The binder covers a largely hydrophobic surface of a YraN family protein from an Actinomycetes bacterium. This surface takes in one side of a helix, several strands and their neighboring loops, with charged residues around the rim. The binder is a 71-residue minibinder with three helices.

Target sequence: MAREHLERLGYRLVARNHRTRLGEIDLIMRTDATLIFVEVKTRRSRYSDAPWDSLHEQKRRQVRRLASAFLSECRLSQSPRNLRFDAIGILLDCQGRLIRLDHIENAF

Starting binder: SSLRSMALNLVSAVKELAKQARPSERENFAKAVERLRKAFLEEVPADSEDDEQVKKEFSLEMKDIIRELRQ

Predicted complex (target, then binder):
């Protein structure tokens, strides 16, 4: 569902189910200019907590500042110039049929 | 989202970009990764022991990337 949604929007798959010590990223997609990292959360009920944990705005701002500084310093000739971090929420009914897909660009 | 999610995203980004570094770019890229590793440890606030664990895991991931680039 999430991969197909992104492919219809014109993104190309780079990797899925990428695991690190910190956890597993769900999807890495790209365009010519941008790498997009996608966190996917699937739920089966209409009762909803926020699909993503909130982060203190100061911590988020600091991590983004460090990411930007890194991109300016690494100077790769062939890499995409931009990184983007998206979220996709998928709500299913009790039979596993799609009720709603929410795509949030720059969710992180 | 938690600090863990932000750190995971950043590690994954660095790993993907590292694959695209040409041989001539690898040492400069590794130095940039080392600066990012140190800045993350020094400048990102930790409000909990879980945040401290995330910072340690981030650092280990960055060290692995640097080692691979210098192979």
């Amino acid at each position: 569902m999430a991969r197909e949604h992104l492919e219809r929007l014109g993104y190309r798959l780079v990797a899925r189910n990428h695991r690190t010590r910190l956890g597993e990223i769900d999807l890495i997609m790209r365009t010519d200019a941008t790498l997009i990292f996608v966190e996917v959360k699937t739920r089966r009920s209409r009762y909803s907590d926020a699909p993503w944990d909130s982060l203190h705005e100061q911590k988020r701002r600091q991590v983004r500042r460090l990411a930007s500084a890194f991109l300016s310093e690494c100077r790769l000739s062939q890499s995409p110039r931009n990184l983007r971090f998206d979220a996709i929420g998928i709500l299913l009914d009790c039979q596993g049929r799609l009720i709603r897909l929410d795509h949030i660009e720059n969710a992180f | 989202s938690s600090l863990r999610s932000m750190a995971l995203n950043l590690v994954s980004a660095v790993k993907e970009l590292a694959k695209q570094a040409r041989p001539s770019e690898r040492e400069n890229f590794a130095k940039a990764v080392e600066r990012l590793r140190k800045a993350f440890l020094e400048e990102v606030p930790a409000d909990s022991e879980d945040d401290e664990q995330v910072k340690k895991e981030f650092s280990l991931e960055m060290k692995d990337i640097i080692r691979e680039l210098r192979q």

Structures and outcomes alike are computed, not measured, with each effect drawn from a comparison of predicted interfaces. Every variant is made by mutating the best binder so far, the incumbent, and is judged against it.

## K15I

Binder K15, in helix 1, packs against target H18. The K15I variant is predicted to keep the strength of the starting design, which remains the incumbent. Isoleucine also reaches H18, so the lysine's charge appears dispensable.

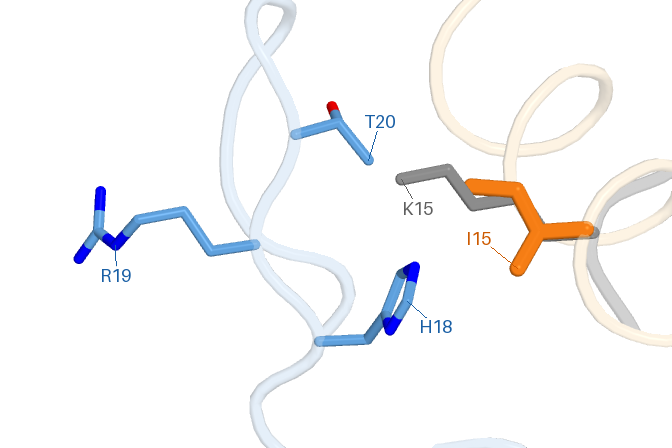
K15I beside target H18, R19 and T20, with the old side chain gray, the new one orange and target residues blue. The close-ups each come from a single predicted structure, whose polar contacts are dashed; the description keeps to bonds found in a majority of the models.

## V14A

Binder V14, in helix 1, rests on target F70. The V14A form is predicted to perform better and becomes the incumbent. Alanine still touches F70, and a smaller side chain may fit more easily against the ring. The contacts themselves do not explain the gain, since none is added and some are lost elsewhere.

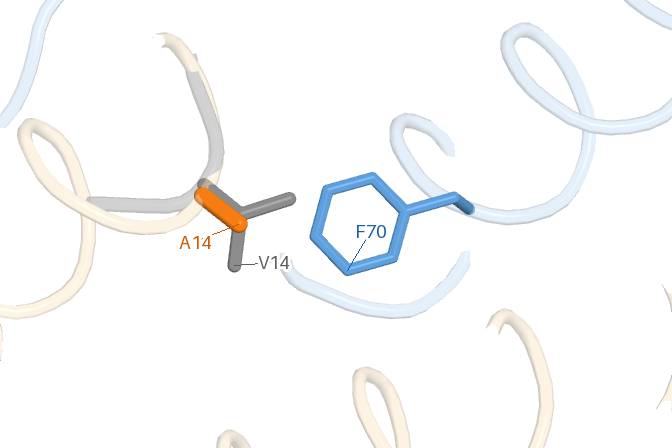
V14A beside target F70.

## N9D, E25D and F58L

Binder N9 in helix 1 touches target F85, while F58 in helix 3 lies against target L22. Binder E25 in helix 2 packs on target L76 and hydrogen-bonds to S77. When N9D, E25D and F58L are modeled together, the complex is greatly destabilized.

The shorter D25 loses the hydrogen bonds, L58 only grazes L22, and D9 puts a charge against target F37 and F85. Any of these could be costly.

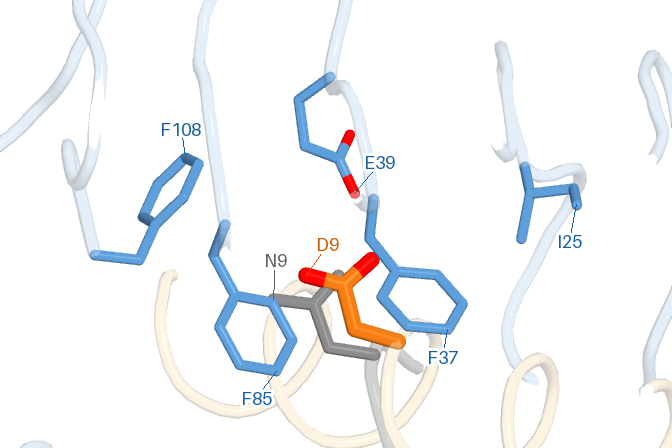
N9D among target I25, F37, E39, F85 and F108.

## V11F, R35Q and E57M

Binder V11 in helix 1 contacts target T20 and L22, R35 in helix 2 forms a salt bridge with target E73, and E57 in helix 3 lies along target R21 and L22. With V11F, R35Q and E57M, the predicted interaction is about as strong as the incumbent's, so the mutations are set aside.

F11 and M57 keep their predecessors' partners, while Q35 gives up the salt bridge. Either that bridge matters little or the other changes compensate.

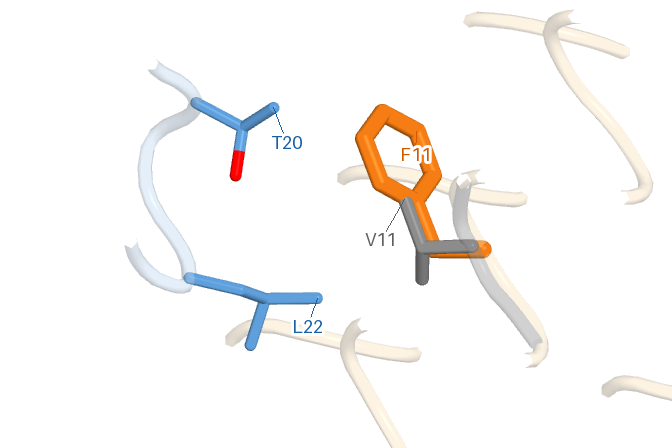
V11F beside target T20 and L22.

## L36A

Binder L36, in helix 2, spans L66 and F70 on the target helix. The L36A form is predicted to perform worse than the incumbent. Alanine reaches only F70, and binder A39 also loses touch with L66. Leucine's length is probably needed to cover this hydrophobic stretch.

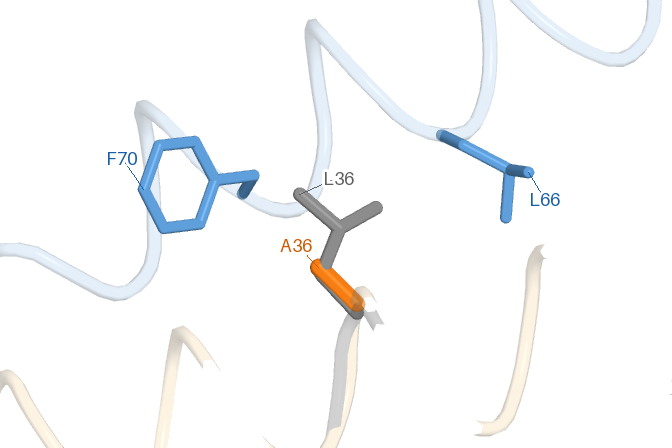
L36A beside target L66 and F70.

## L8H

Binder L8, in helix 1, nestles against target T20, L22, G23 and E24. Modeling L8H destabilizes the complex. Histidine keeps all these partners and adds hydrogen bonds to target T20 and the backbone of I25, so the contacts do not account for the loss. Perhaps the new bonds fail to repay the cost of stripping water from a polar ring.

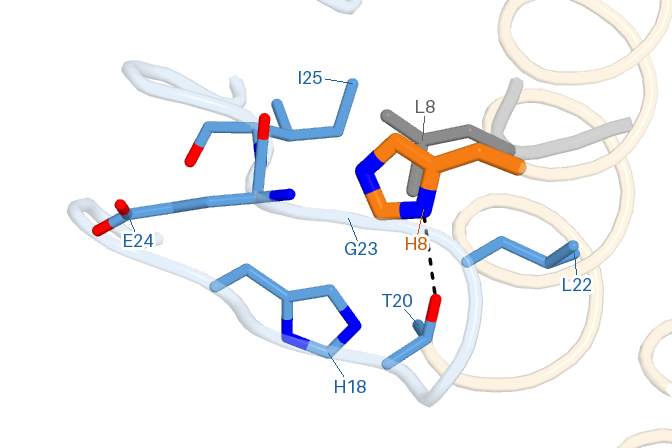
L8H among target H18, T20, L22, G23, E24 and I25.

## E61N

Binder E61, in helix 3, packs on target T20 and R21, holding R21 through both a salt bridge and a hydrogen bond to its backbone. The E61N variant loses predicted strength against the incumbent.

Shorter and uncharged, asparagine makes no lasting contact. The binder shifts, and its A7 and L8 leave target L22. The glutamate therefore seems to help position the binder on this loop.

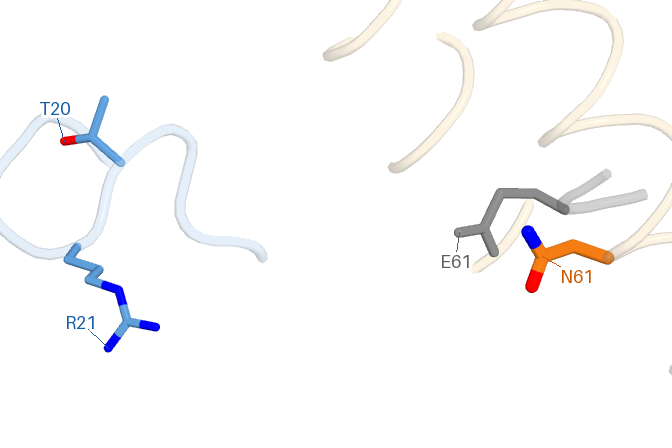
E61N beside target T20 and R21.

## L17F, L36V and F40A

Binder L17 in helix 1 touches target L76 and L83. In helix 2, L36 covers target L66 and F70, and F40 also meets L66. The form combining L17F, L36V and F40A is predicted to perform far worse than the incumbent.

Its placement is too uncertain for contacts to be read. Trimming two side chains over L66 while enlarging another could spoil the hydrophobic fit, but their effects cannot be separated.

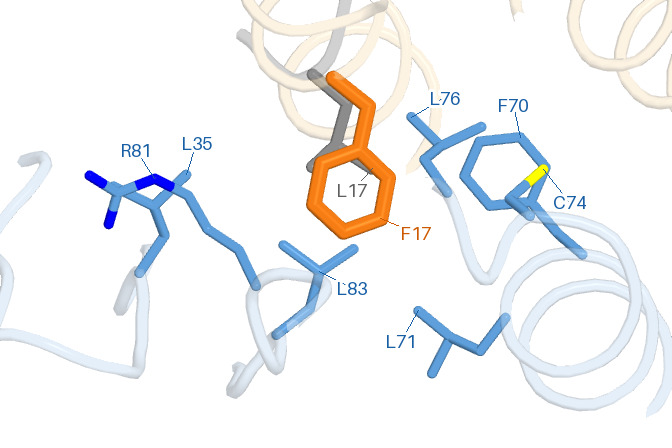
L17F among target L35, F70, L71, C74, L76, R81 and L83.

## L10H

Binder L10, in helix 1, packs against A67 on the target helix. When L10H is modeled, the complex is severely destabilized, and no reliable binding arrangement emerges. A likely reason is that this nonpolar spot offers histidine's ring nitrogens no hydrogen-bonding partner.

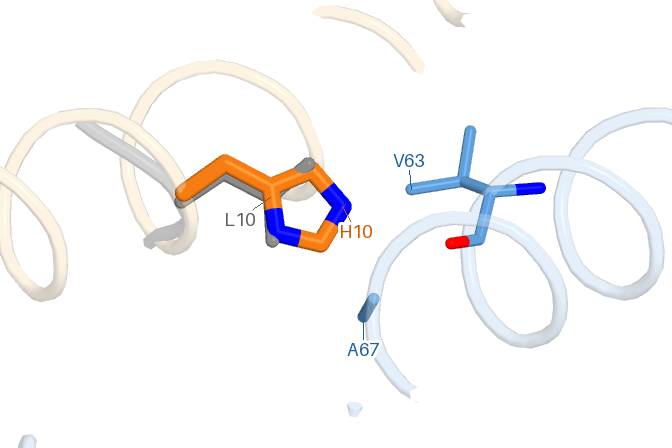
L10H laid onto the incumbent's pose, beside target V63 and A67.

## A32P

Binder A32, in helix 2, touches target F70, E73 and C74. The A32P variant gains predicted strength and becomes the incumbent, with V14A retained.

Proline keeps F70 and E73 but not C74. In helix 1, binder S12 now meets target I25, and L17 meets target F70 and P80. Proline usually disrupts helices, but here it may adjust the backbone so that other residues seat better.

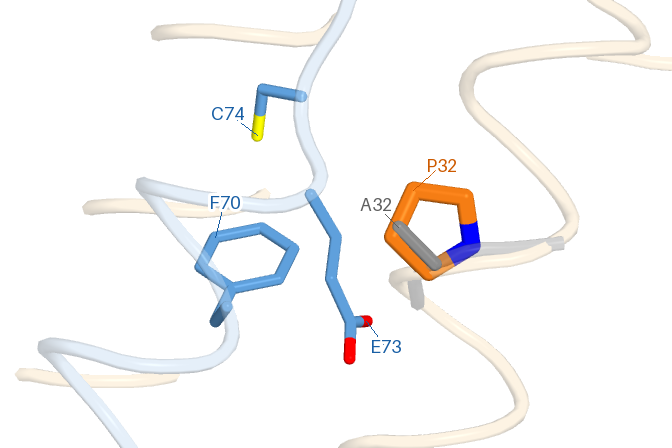
A32P beside target F70, E73 and C74.

## N9L

Binder N9 sits against F85, on a target strand. The N9L form is predicted to perform worse than the incumbent. Leucine adds contacts with target I25 and F108, but binder S5 loses its hydrogen bond to target E39 and its contact with F108. The new side chain may gain its packing at a neighbor's expense.

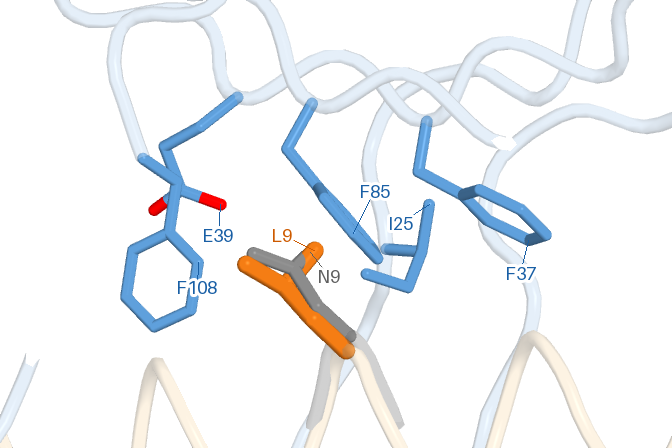
N9L among target I25, F37, E39, F85 and F108.

## L17I

In the incumbent, binder L17 packs on target F70 and P80. Modeling L17I yields a less stable complex. Isoleucine keeps P80 but misses F70, and contacts made by binder S5 and E16 also lapse. The two side chains are the same size, so shape probably matters, with isoleucine branching closer to the backbone.

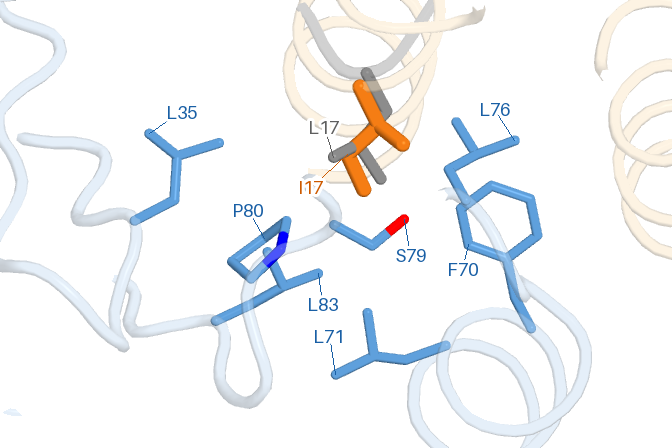
L17I among target L35, F70, L71, L76, S79, P80 and L83.

## K15H

Binder K15 still lies against target H18. The K15H variant is expected to match the incumbent's strength and is not adopted. Histidine preserves the contact, as isoleucine did, suggesting that this position accepts quite different chemistries.

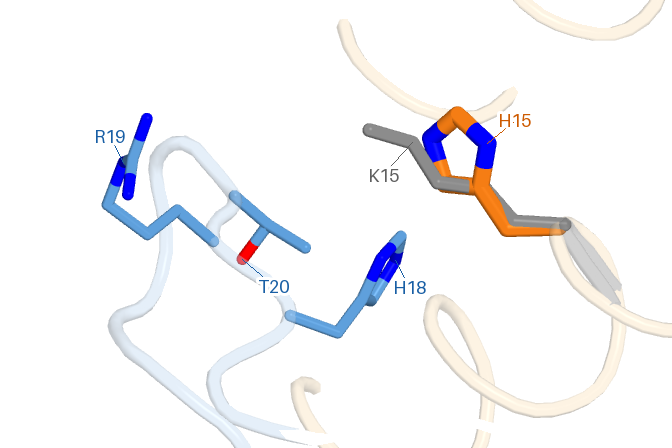
K15H beside target H18, R19 and T20.

## F58S

Binder F58 rests its ring on target L22. The F58S form is predicted to perform far worse than the incumbent. Serine hardly reaches L22, and binder S5 and L10 lose contacts too. Removing the ring probably leaves a gap at L22 and may also loosen the binder's own helical packing.

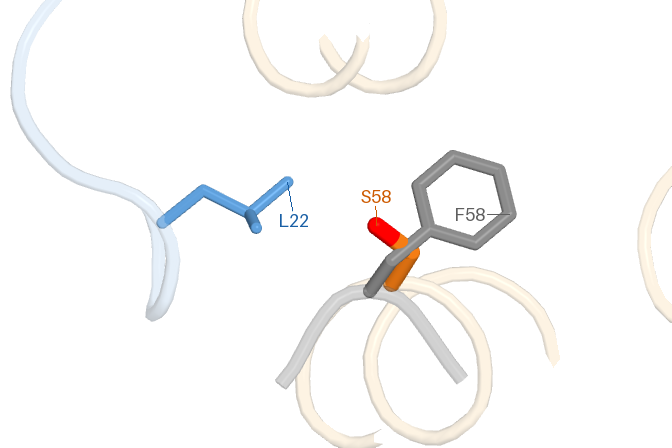
F58S beside target L22.

## K63E

Binder K63, in helix 3, has no persistent contact with the target. When K63E is modeled, the complex is essentially unaffected, and the incumbent stays. Glutamate finds no partner either, which probably explains why reversing the charge matters so little.

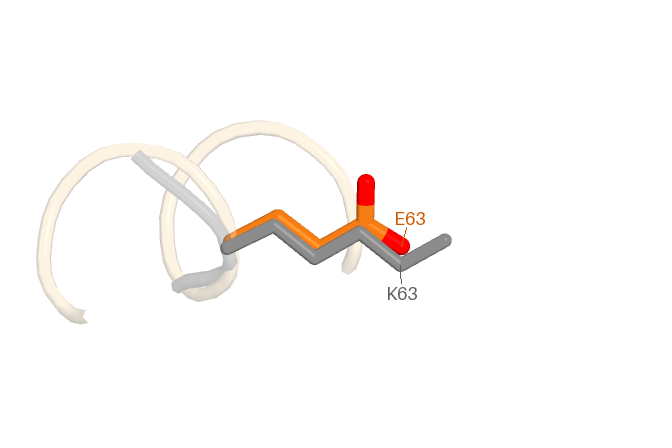
K63E, with no target residue close enough to be drawn.

## A13E, Q20R and L60V

In helix 1, binder A13 packs on target F37, while Q20 brushes target R30, Q78 and P80. Binder L60, in helix 3, touches target R21. With A13E, Q20R and L60V, the predicted interaction is far weaker than the incumbent's.

No dependable pose is found. Forcing a larger, charged residue against F37 is a plausible cause, although A13E is not tested alone.

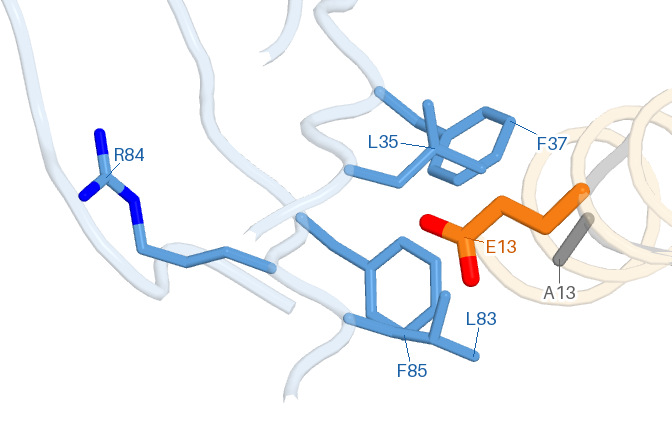
A13E laid onto the incumbent's pose, among target L35, F37, L83, R84 and F85.

## F58I

The incumbent's F58 packs on target L22. The F58I form is predicted to perform worse. Isoleucine keeps that contact, but binder S12 and E16 lose target I25 and F37, respectively.

The penalty is milder than with serine, and leucine appeared only in a combination that fared far worse. Together, these results suggest that hydrophobicity helps here but does not replace phenylalanine's size and shape.

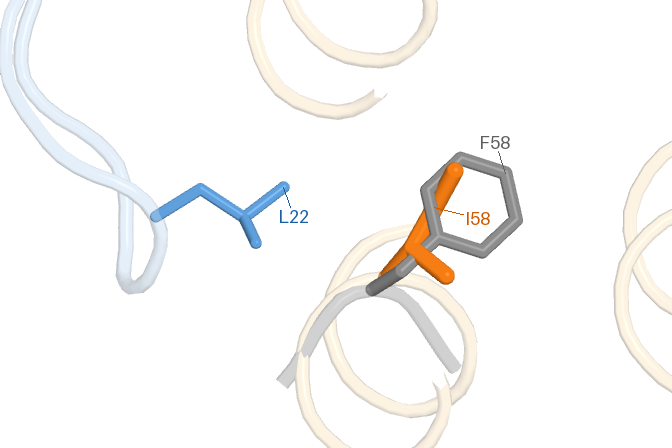
F58I beside target L22.

## K15H, D51E and L60A

Binder K15 touches target H18. In helix 3, binder D51 forms a salt bridge with target K59, and L60 packs on target R21. When K15H, D51E and L60A are modeled together, the complex is stabilized, and this variant becomes the incumbent.

All three positions keep their partners, and the backbone of binder P45 gains a hydrogen bond to target K59. The longer glutamate may engage that lysine more comfortably. K15H alone made little difference, which points toward the other mutations or the combination, without singling one out.

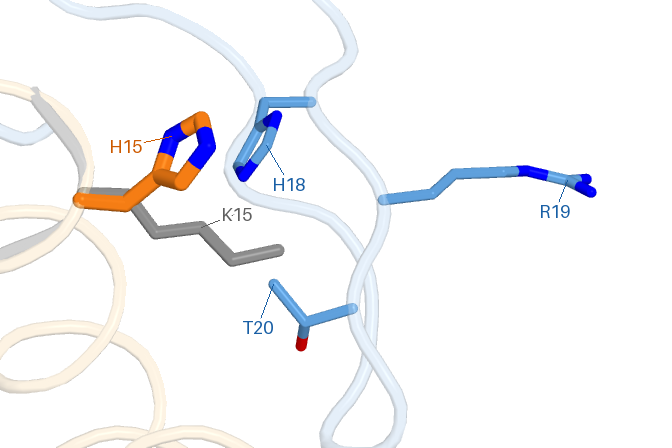
K15H beside target H18, R19 and T20.

## What the target asks of a binder

The best design overall carries V14A, K15H, A32P, D51E and L60A. It is predicted to bind far better than the starting design, with a confidently modeled interface.

Final binder: SSLRSMALNLVSAAHELAKQARPSERENFAKPVERLRKAFLEEVPADSEDEEQVKKEFSAEMKDIIRELRQ

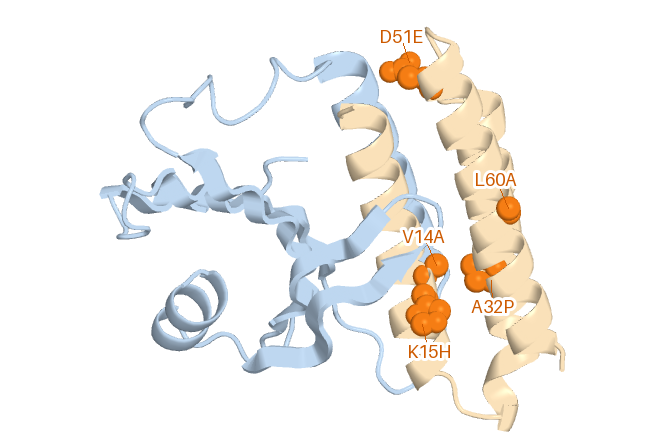
The final complex, with the target pale blue, the binder pale orange and side chains that differ from the start shown as orange spheres.

The predictions favor closely fitted nonpolar side chains along the target helix: binder L10 against target V63 and A67, L36 across L66 and F70, and L17 against F70 and P80. Beside target F70, they prefer alanine to valine at binder position 14 and proline to alanine at 32.

On the loop carrying target R21 and L22, they favor leucine at binder position 8, phenylalanine at 58 and glutamate at 61 to hold the arginine. The best design also pairs its acidic D47 and E51 with target K59, and keeps E25 bonded to target S77 and a small A13 against target F37, though none of these is tested in isolation. Binder positions 15 and 63 appear tolerant.

The predictions argue against histidine at binder position 8 or 10, smaller side chains at 36, 58 or 61, isoleucine at 17 and leucine at 9. Extra contacts alone do not make a better modeled interface, so each mutation is best judged together with what happens to its neighbors.